Interviewer: The target is a HicA family toxin from a type II toxin-antitoxin system of Anaerococcus, and the binder is a nanobody.

Target sequence: MGNKVVKIIDKMRRQPNSISPDDAEKVLLELGFEPRTPRGSHKRFKRKSDGRWFTLVISKNPIKKYLVDEILDVVDES

Starting nanobody: QVQLVESGGGLVQAGGSLRLSCAASGSKLSLGYMGWYRQAPGKQRELVAAIISGIGIAYADSVKGRFTLSRDNAKNTVYLQMNSLKPEDTAVYYCNVSGRSDYWGQGTQVTVSS

Computed backbone of the complex, before any changes:
């Protein structure tokens, strides 16, 4: 898990327009987010440690850059 | 601002070893992501090894088992121990610290002769 997620985060920084929804989810899971009931093209995640929500729009592959930027903000808060 | 000081590059025979160092300094350091990239002539810059605090370490497949990334948090320094060097490892090696801002070293040449 950790080794693969590190490579995805590297790709997020270098190629932010090339990230699949599945890869974005792997990073969210590693950051402690857990999936909740989806709503259409929106996949929702909640992190129990701080109650933070994240909504991943999965209707497009690759996902939009702003979602990648938001995930990286969470990574950089560590 | 973050300043990166790279050292340890040079010329070495195939099969030899080098240890690269990258010391980060500056105000408000957030060193959650530190890594080494390399660029050989005519090729794109590629990831060699990176560490993300709280997540783990990744290596390029071509260096796995030969290179070891380590970090000294007290010194804000990452080390890349490069063993069993091959001519294919010849490249300019760049230290990177990423986060809210993206900082790169100027690069250090590693040349592996046969």
């Amino acid at each position: 898990m950790g080794n693969k997620v590190v490579k995805i985060i590297d790709k997020m920084r270098r190629q932010p327009n090339s990230i699949s929804p599945d890869d974005a989810e792997k990073v969210l899971l590693e950051l402690g987010f857990e999936p909740r009931t989806p709503r259409g093209s929106h996949k929702r995640f909640k992190r129990k440690s701080d109650g933070r929500w994240f909504t991943l729009v999965i209707s497009k592959n690759p996902i939009k850059k702003y979602l990648v930027d938001e995930i990286l903000d969470v990574v950089d808060e560590s | 601002q973050v300043q990166l000081v790279e050292s340890g590059g040079g010329l070495v025979q195939a099969g030899g070893s080098l240890r690269l160092s990258c010391a980060a300094s500056g105000s408000k350091l957030s060193l959650g992501y530190m890594g080494w990239y390399r660029q050989a002539p005519g090729k794109q810059r590629e990831l060699v090894a990176a560490i993300i605090s709280g997540i783990g370490i990744a290596y390029a497949d071509s260096v796995k088992g030969r290179f070891t990334l380590s970090r000294d948090n007290a010194k804000n320094t990452v080390y890349l121990q490069m063993n069993s060097l091959k001519p294919e490892d010849t490249a300019v090696y760049y230290c990177n610290v990423s986060g809210r801002s993206d900082y790169w070293g100027q690069g250090t040449q590693v040349t592996v002769s046969s």

Where do they meet?

Designer: On a largely helical face, where the target's nonpolar V6 and I9 lie beside charged K7, D10, R13 and R14. Numbering is sequential along each chain, without an antibody scheme. All structures and outcomes here are computed predictions, plausible but untested by experiment.

Interviewer: The starting nanobody is our working design. Its Y59, in the CDR2 loop, makes a backbone hydrogen bond to target K7. Is the Y59D candidate predicted to bind more strongly?

Designer: No, it is predicted to bind more weakly, with no reliable pose. Aspartate keeps the same backbone, so that bond alone doesn't explain the loss.

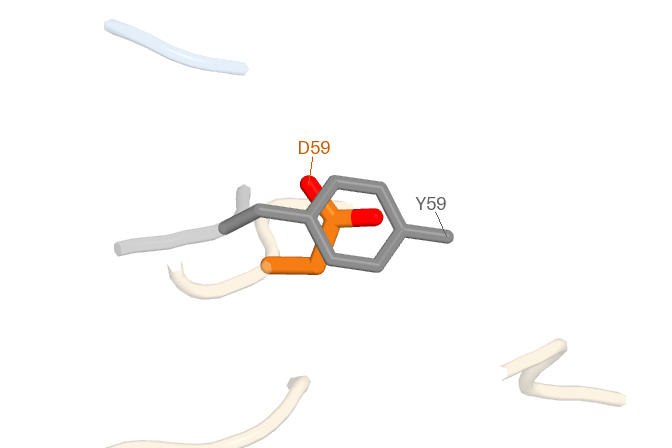
Y59D, with the old side chain gray and the new one orange; target residues, blue in close-ups, are too distant to appear here. Each close-up shows one of several predicted models, with close polar atoms joined by dashes; some don't hold up in repeat predictions, and the text doesn't count them.

Interviewer: Binder I55 in CDR2 rests against target V5 and E30, while D102 in CDR3 forms a salt bridge with target R14. With I55R and D102F, would the binder hold on more firmly?

Designer: No, less firmly in the prediction, and its placement is uncertain. Losing either a nonpolar contact or a charge pair could be responsible.

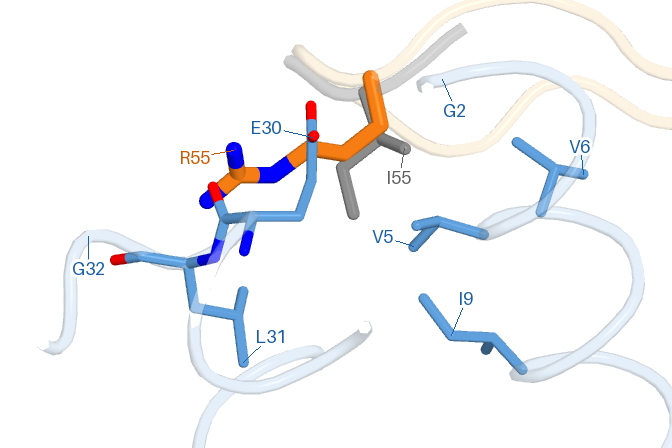
I55R, laid onto the earlier pose, near target V5, E30 and L31.

Interviewer: Binder I57 in CDR2 only grazes target N3 and V6. Does I57F reduce affinity?

Designer: Yes, it reduces predicted affinity. No dependable contacts emerge, though the ring may be too bulky here.

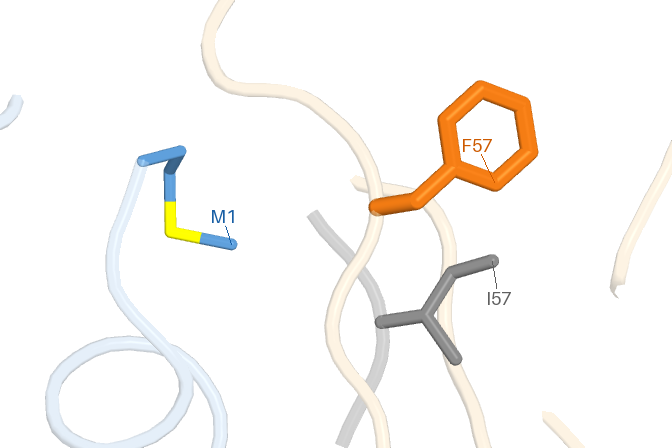
I57F beside target M1.

Interviewer: Back at binder I55, against target V5 and E30, how does I55K alone alter recognition?

Designer: Predicted recognition worsens, and the pose is unresolved. Lysine could in principle pair with target E30, but isoleucine's nonpolar packing seems more valuable.

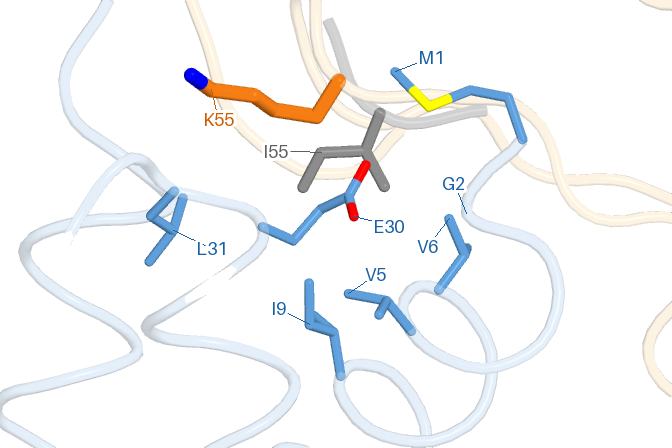
I55K near target V5, V6, E30 and L31.

Interviewer: Binder A58 in CDR2 sits against target V6 and K7. Does A58D give the target a stronger partner?

Designer: No, a weaker one is predicted, without a trustworthy pose. There may be too little room for a larger, charged group that needs to stay hydrated.

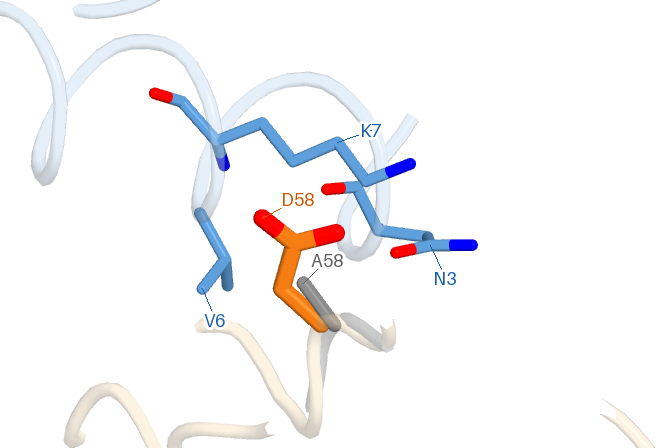
A58D, laid onto the earlier pose, with target N3, V6 and K7.

Interviewer: In CDR2, binder A50 brushes target V6, and I52 lies against target V6 and I9. Is the candidate with A50G and I52M predicted to bind more strongly?

Designer: No, weaker binding is expected, and the new contacts are unclear. Either the lost methyl group or the more flexible methionine might loosen the fit around target V6.

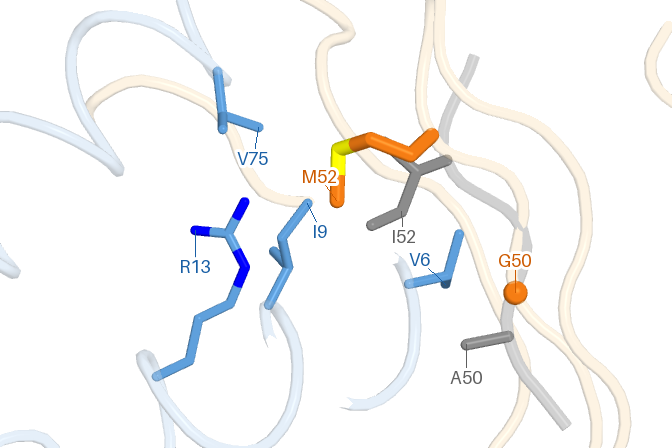
I52M and A50G with target V6, I9, R13 and V75.

Interviewer: Binder I55 contacts target V5 and E30, and the backbone of binder Y59 bonds to target K7. Would I55F with Y59R hold the target more firmly?

Designer: No, the modelled hold is less firm. Without a settled pose, I can't blame either replacement. The starting nanobody remains the working design.

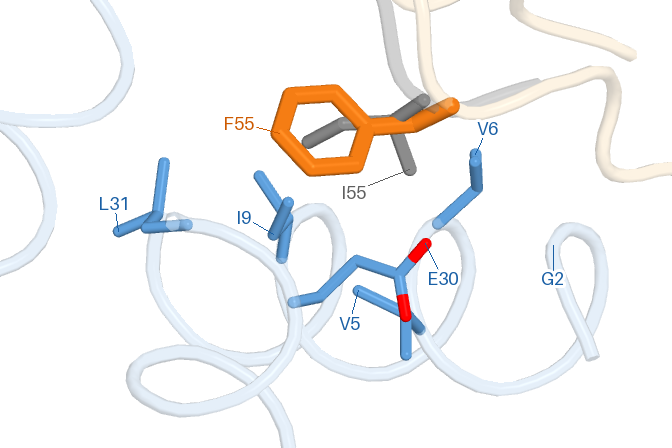
I55F near target V5, I9, E30 and L31.

Interviewer: Binder Y33 in CDR1 hydrogen-bonds to target D10, and G99 in CDR3 skims target R13 and D76. Do Y33W and G99S together reduce affinity?

Designer: No, they raise predicted affinity, and both enter the working design. W33 spreads across target V6, I9, D10 and R13. S99 lies against target R13 and V75, bonds through its backbone to R13 and D76, and adds hydrogen bonds to D76 and the backbone of L72. Elsewhere, binder S30 gains a bond to target D76, while binder Y37 and N96 lose theirs to target R14. The broad ring probably covers nonpolar surface while the small hydroxyl satisfies polar groups, but their contributions can't be separated.

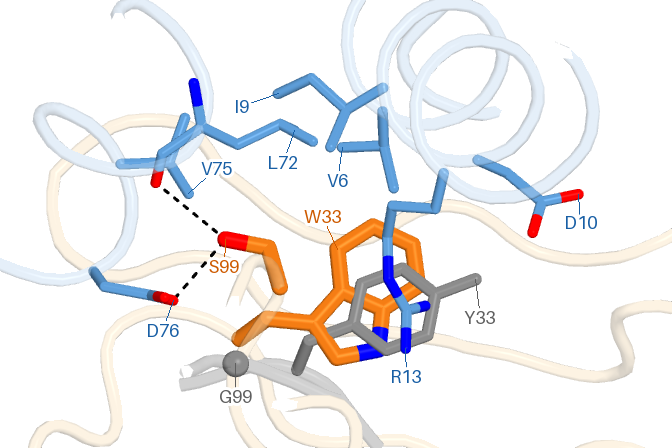
Y33W and G99S with target V6, I9, D10, R13, L72, V75 and D76.

Interviewer: In CDR1, binder S30 bonds to the backbone of target D76, and binder G32 lightly meets target V75 and D76. How do S30T and G32E alter recognition?

Designer: Predicted recognition worsens sharply, leaving no reliable pose. Glutamate may be repelled by target D76, or threonine's extra methyl may disturb the hydrogen bond.

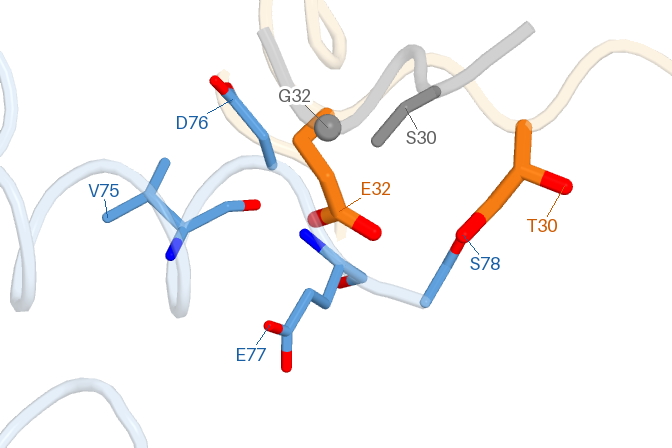
G32E and S30T near target V75, D76, E77 and S78.

Interviewer: Binder I57 now shares a backbone-to-backbone bond with target N3, and binder S99 engages target R13, L72, V75 and D76. Do I57H and S99G make a stronger partner?

Designer: No, a weaker one is computed, with uncertain placement. Removing serine's hydroxyl is a plausible cause, although histidine may contribute.

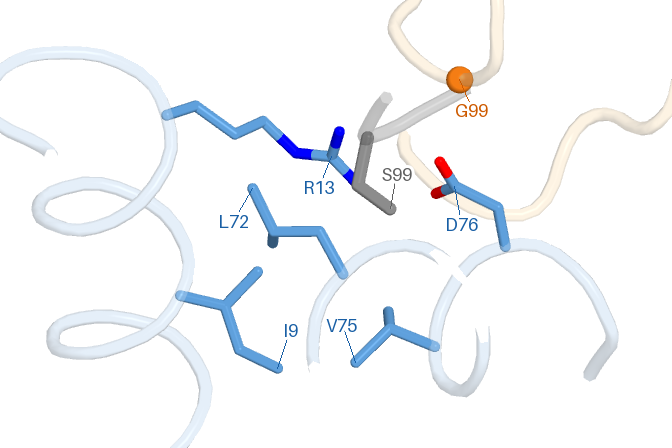
S99G with target R13, L72, V75 and D76.

Interviewer: Binder I52 contacts target V6 and I9, and binder A58 now meets target G2, N3 and V6. Is the candidate with I52V and A58K predicted to bind more strongly?

Designer: No, predicted binding is weaker. V52 keeps the same partners and K58 touches target N3 and V6 but not G2, while the binder's framework L47 leaves target D10. A shorter side chain at 52 may pack less fully, or a longer one at 58 may shift the binder.

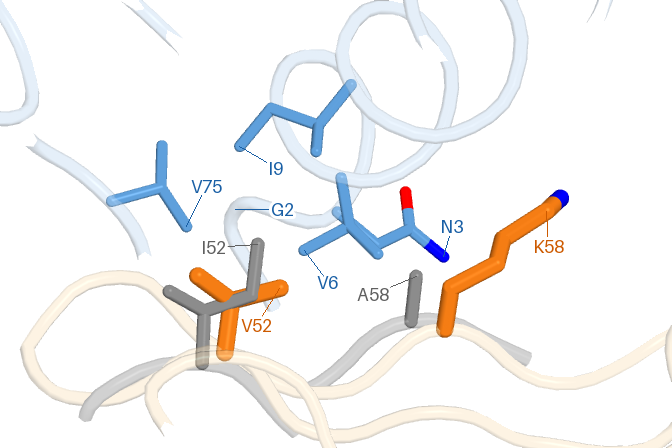
A58K and I52V with target G2, N3, V6 and I9.

Interviewer: Binder A58 lies against target G2, N3 and V6, and binder D102 now pairs with target R13. Would A58V with D102E hold on more firmly?

Designer: No, less firmly by prediction, and the contacts can't be trusted. Branched valine may crowd the target, but this candidate doesn't isolate it.

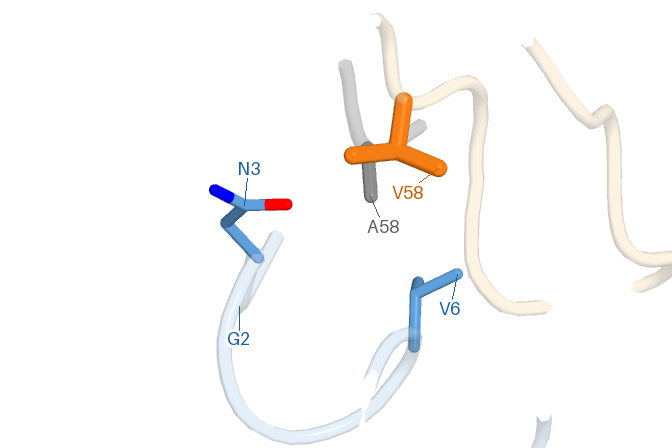
A58V beside target G2, N3 and V6.

Interviewer: Binder G32 grazes target V75 and D76, while binder I52 rests on target V6 and I9. Do G32H and I52W reduce affinity?

Designer: Yes, modelled affinity falls. H32 meets target D76 and S78, and W52 reaches target V5, V6, I9, L31 and V75. However, binder I55 loses target L31, and binder N96 and S99 lose bonds to target R13 and L72 respectively. The added bulk seems to gain contacts at its neighbours' expense.

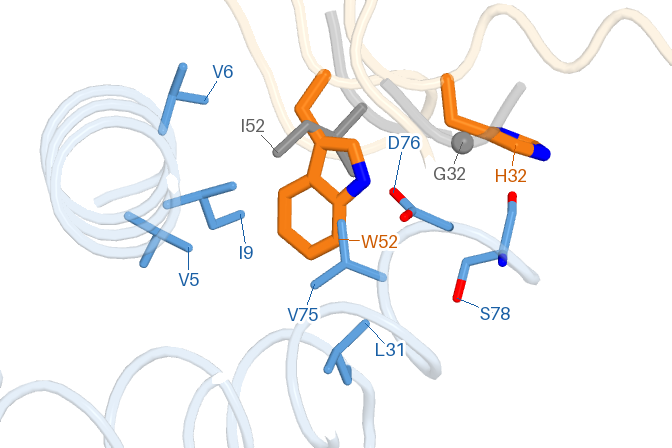
I52W and G32H with target V5, V6, I9, L31, V75, D76 and S78.

Interviewer: Binder G56 in CDR2 just reaches target N3 and V6, and binder S99 bonds to target R13, L72 and D76. How do G56P and S99N alter recognition?

Designer: Recognition is predicted to worsen greatly, with no clear pose. Proline may force an awkward turn in the loop, and asparagine may not fit where serine does.

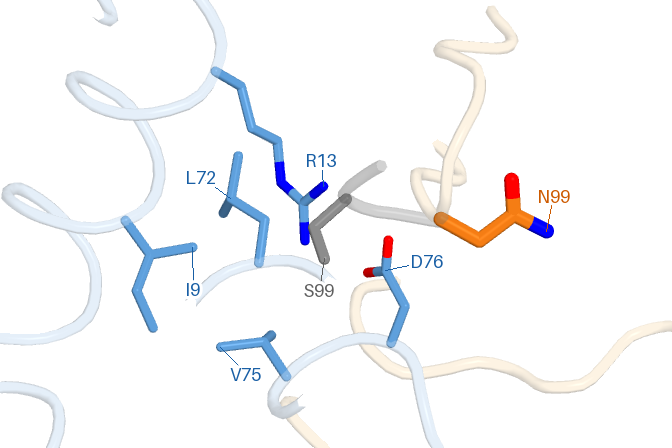
S99N with target R13, L72, V75 and D76.

Interviewer: Binder S53 in CDR2 has only a glancing contact with target S78. Does S53G, with S99G at that same hydrogen-bonding position, make a stronger partner?

Designer: No, a much weaker one is expected, and its position is unresolved. Serine's bonds at 99 may be missed, and extra glycines may leave the loops too mobile.

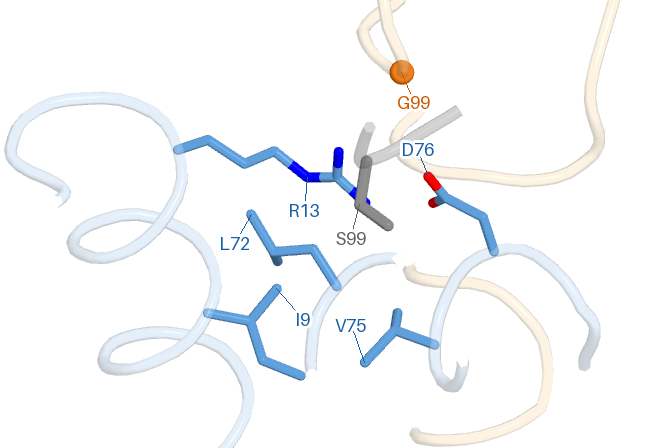
S99G near target I9, R13, L72 and D76.

Interviewer: In CDR3, binder S98 hydrogen-bonds to target D76, and binder D102 pairs with target R13. Is the candidate with S98A and D102E predicted to bind more strongly?

Designer: Yes, stronger binding is predicted, and both join the working design. A98 only brushes target R13 and D76, while E102 forms a salt bridge with target R14. Binder Y37 and Y59 regain bonds to target R14 and K7 respectively, though binder S30, N96 and S99 give up some hydrogen bonding. Glutamate's reach may help, but it also appears in the candidate with A58V, so neither replacement earns sole credit.

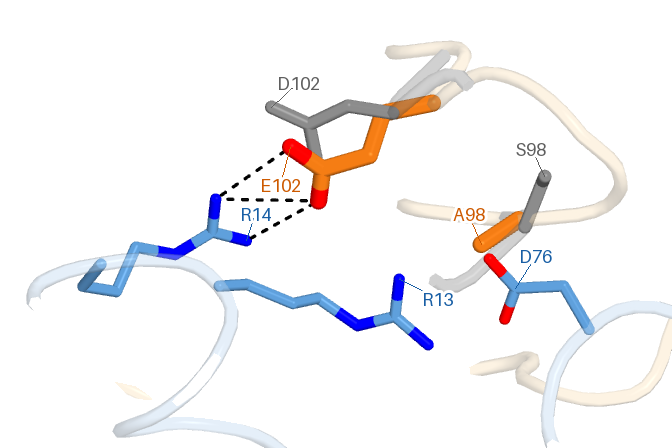
D102E and S98A with target R13, R14 and D76.

Interviewer: Binder A58 now sits against target G2, V6 and K7. With A58G, would the binder hold on more firmly?

Designer: Yes, far more firmly in the prediction, so it is kept. G58 only skims target G2, N3 and V6. Binder G32 gains a backbone-to-backbone bond with target D76, W33 trades target D10 and R13 for V75, and Y37 switches its bond from target R14 to R13. Removing the methyl probably lets the whole binder settle differently, consistent with the poorer predictions for every candidate with a larger residue here.

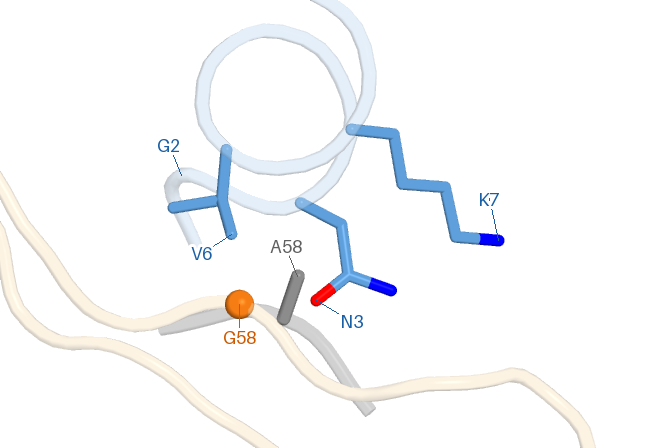
A58G with target G2, N3, V6 and K7.

Interviewer: Which design is best overall?

Designer: The one carrying Y33W, A58G, S98A, G99S and D102E. It is predicted to be far better than the start, with a confidently modelled interface.

Final sequence: QVQLVESGGGLVQAGGSLRLSCAASGSKLSLGWMGWYRQAPGKQRELVAAIISGIGIGYADSVKGRFTLSRDNAKNTVYLQMNSLKPEDTAVYYCNVASRSEYWGQGTQVTVSS

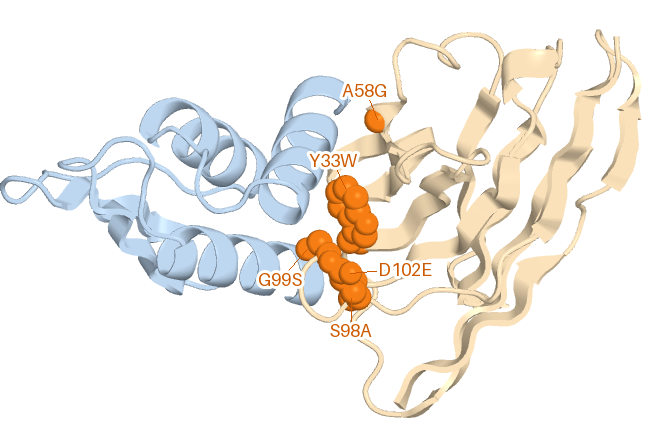
The final complex, with the target pale blue, the binder pale orange and side chains that differ from the start as orange spheres.

Interviewer: What does this target want from a binder?

Designer: The predictions favor nonpolar cover for target V6 and I9, supplied by binder W33 and I52, with binder I55 against target E30 and L31.

Around that patch, they favor matched polar partners. The binder's small S99 bonds to target R13, L72 and D76, and its framework Y37 to target D10 and R13. In the final model, acidic binder residues D61 and E102 pair with target K7 and R13 respectively, while the binder's basic R100 pairs with target D69 and D73. Of these, Y37, D61 and R100 are never varied, so their value is inferred from contacts alone.

The predictions also favor leaving room, with glycine at binder 58 and probably at 32. They disfavor lysine at binder 55, phenylalanine at 57 and aspartate at 58 or 59. Less certainly, because the evidence comes from paired replacements, they advise against resizing binder I52 or giving up S99.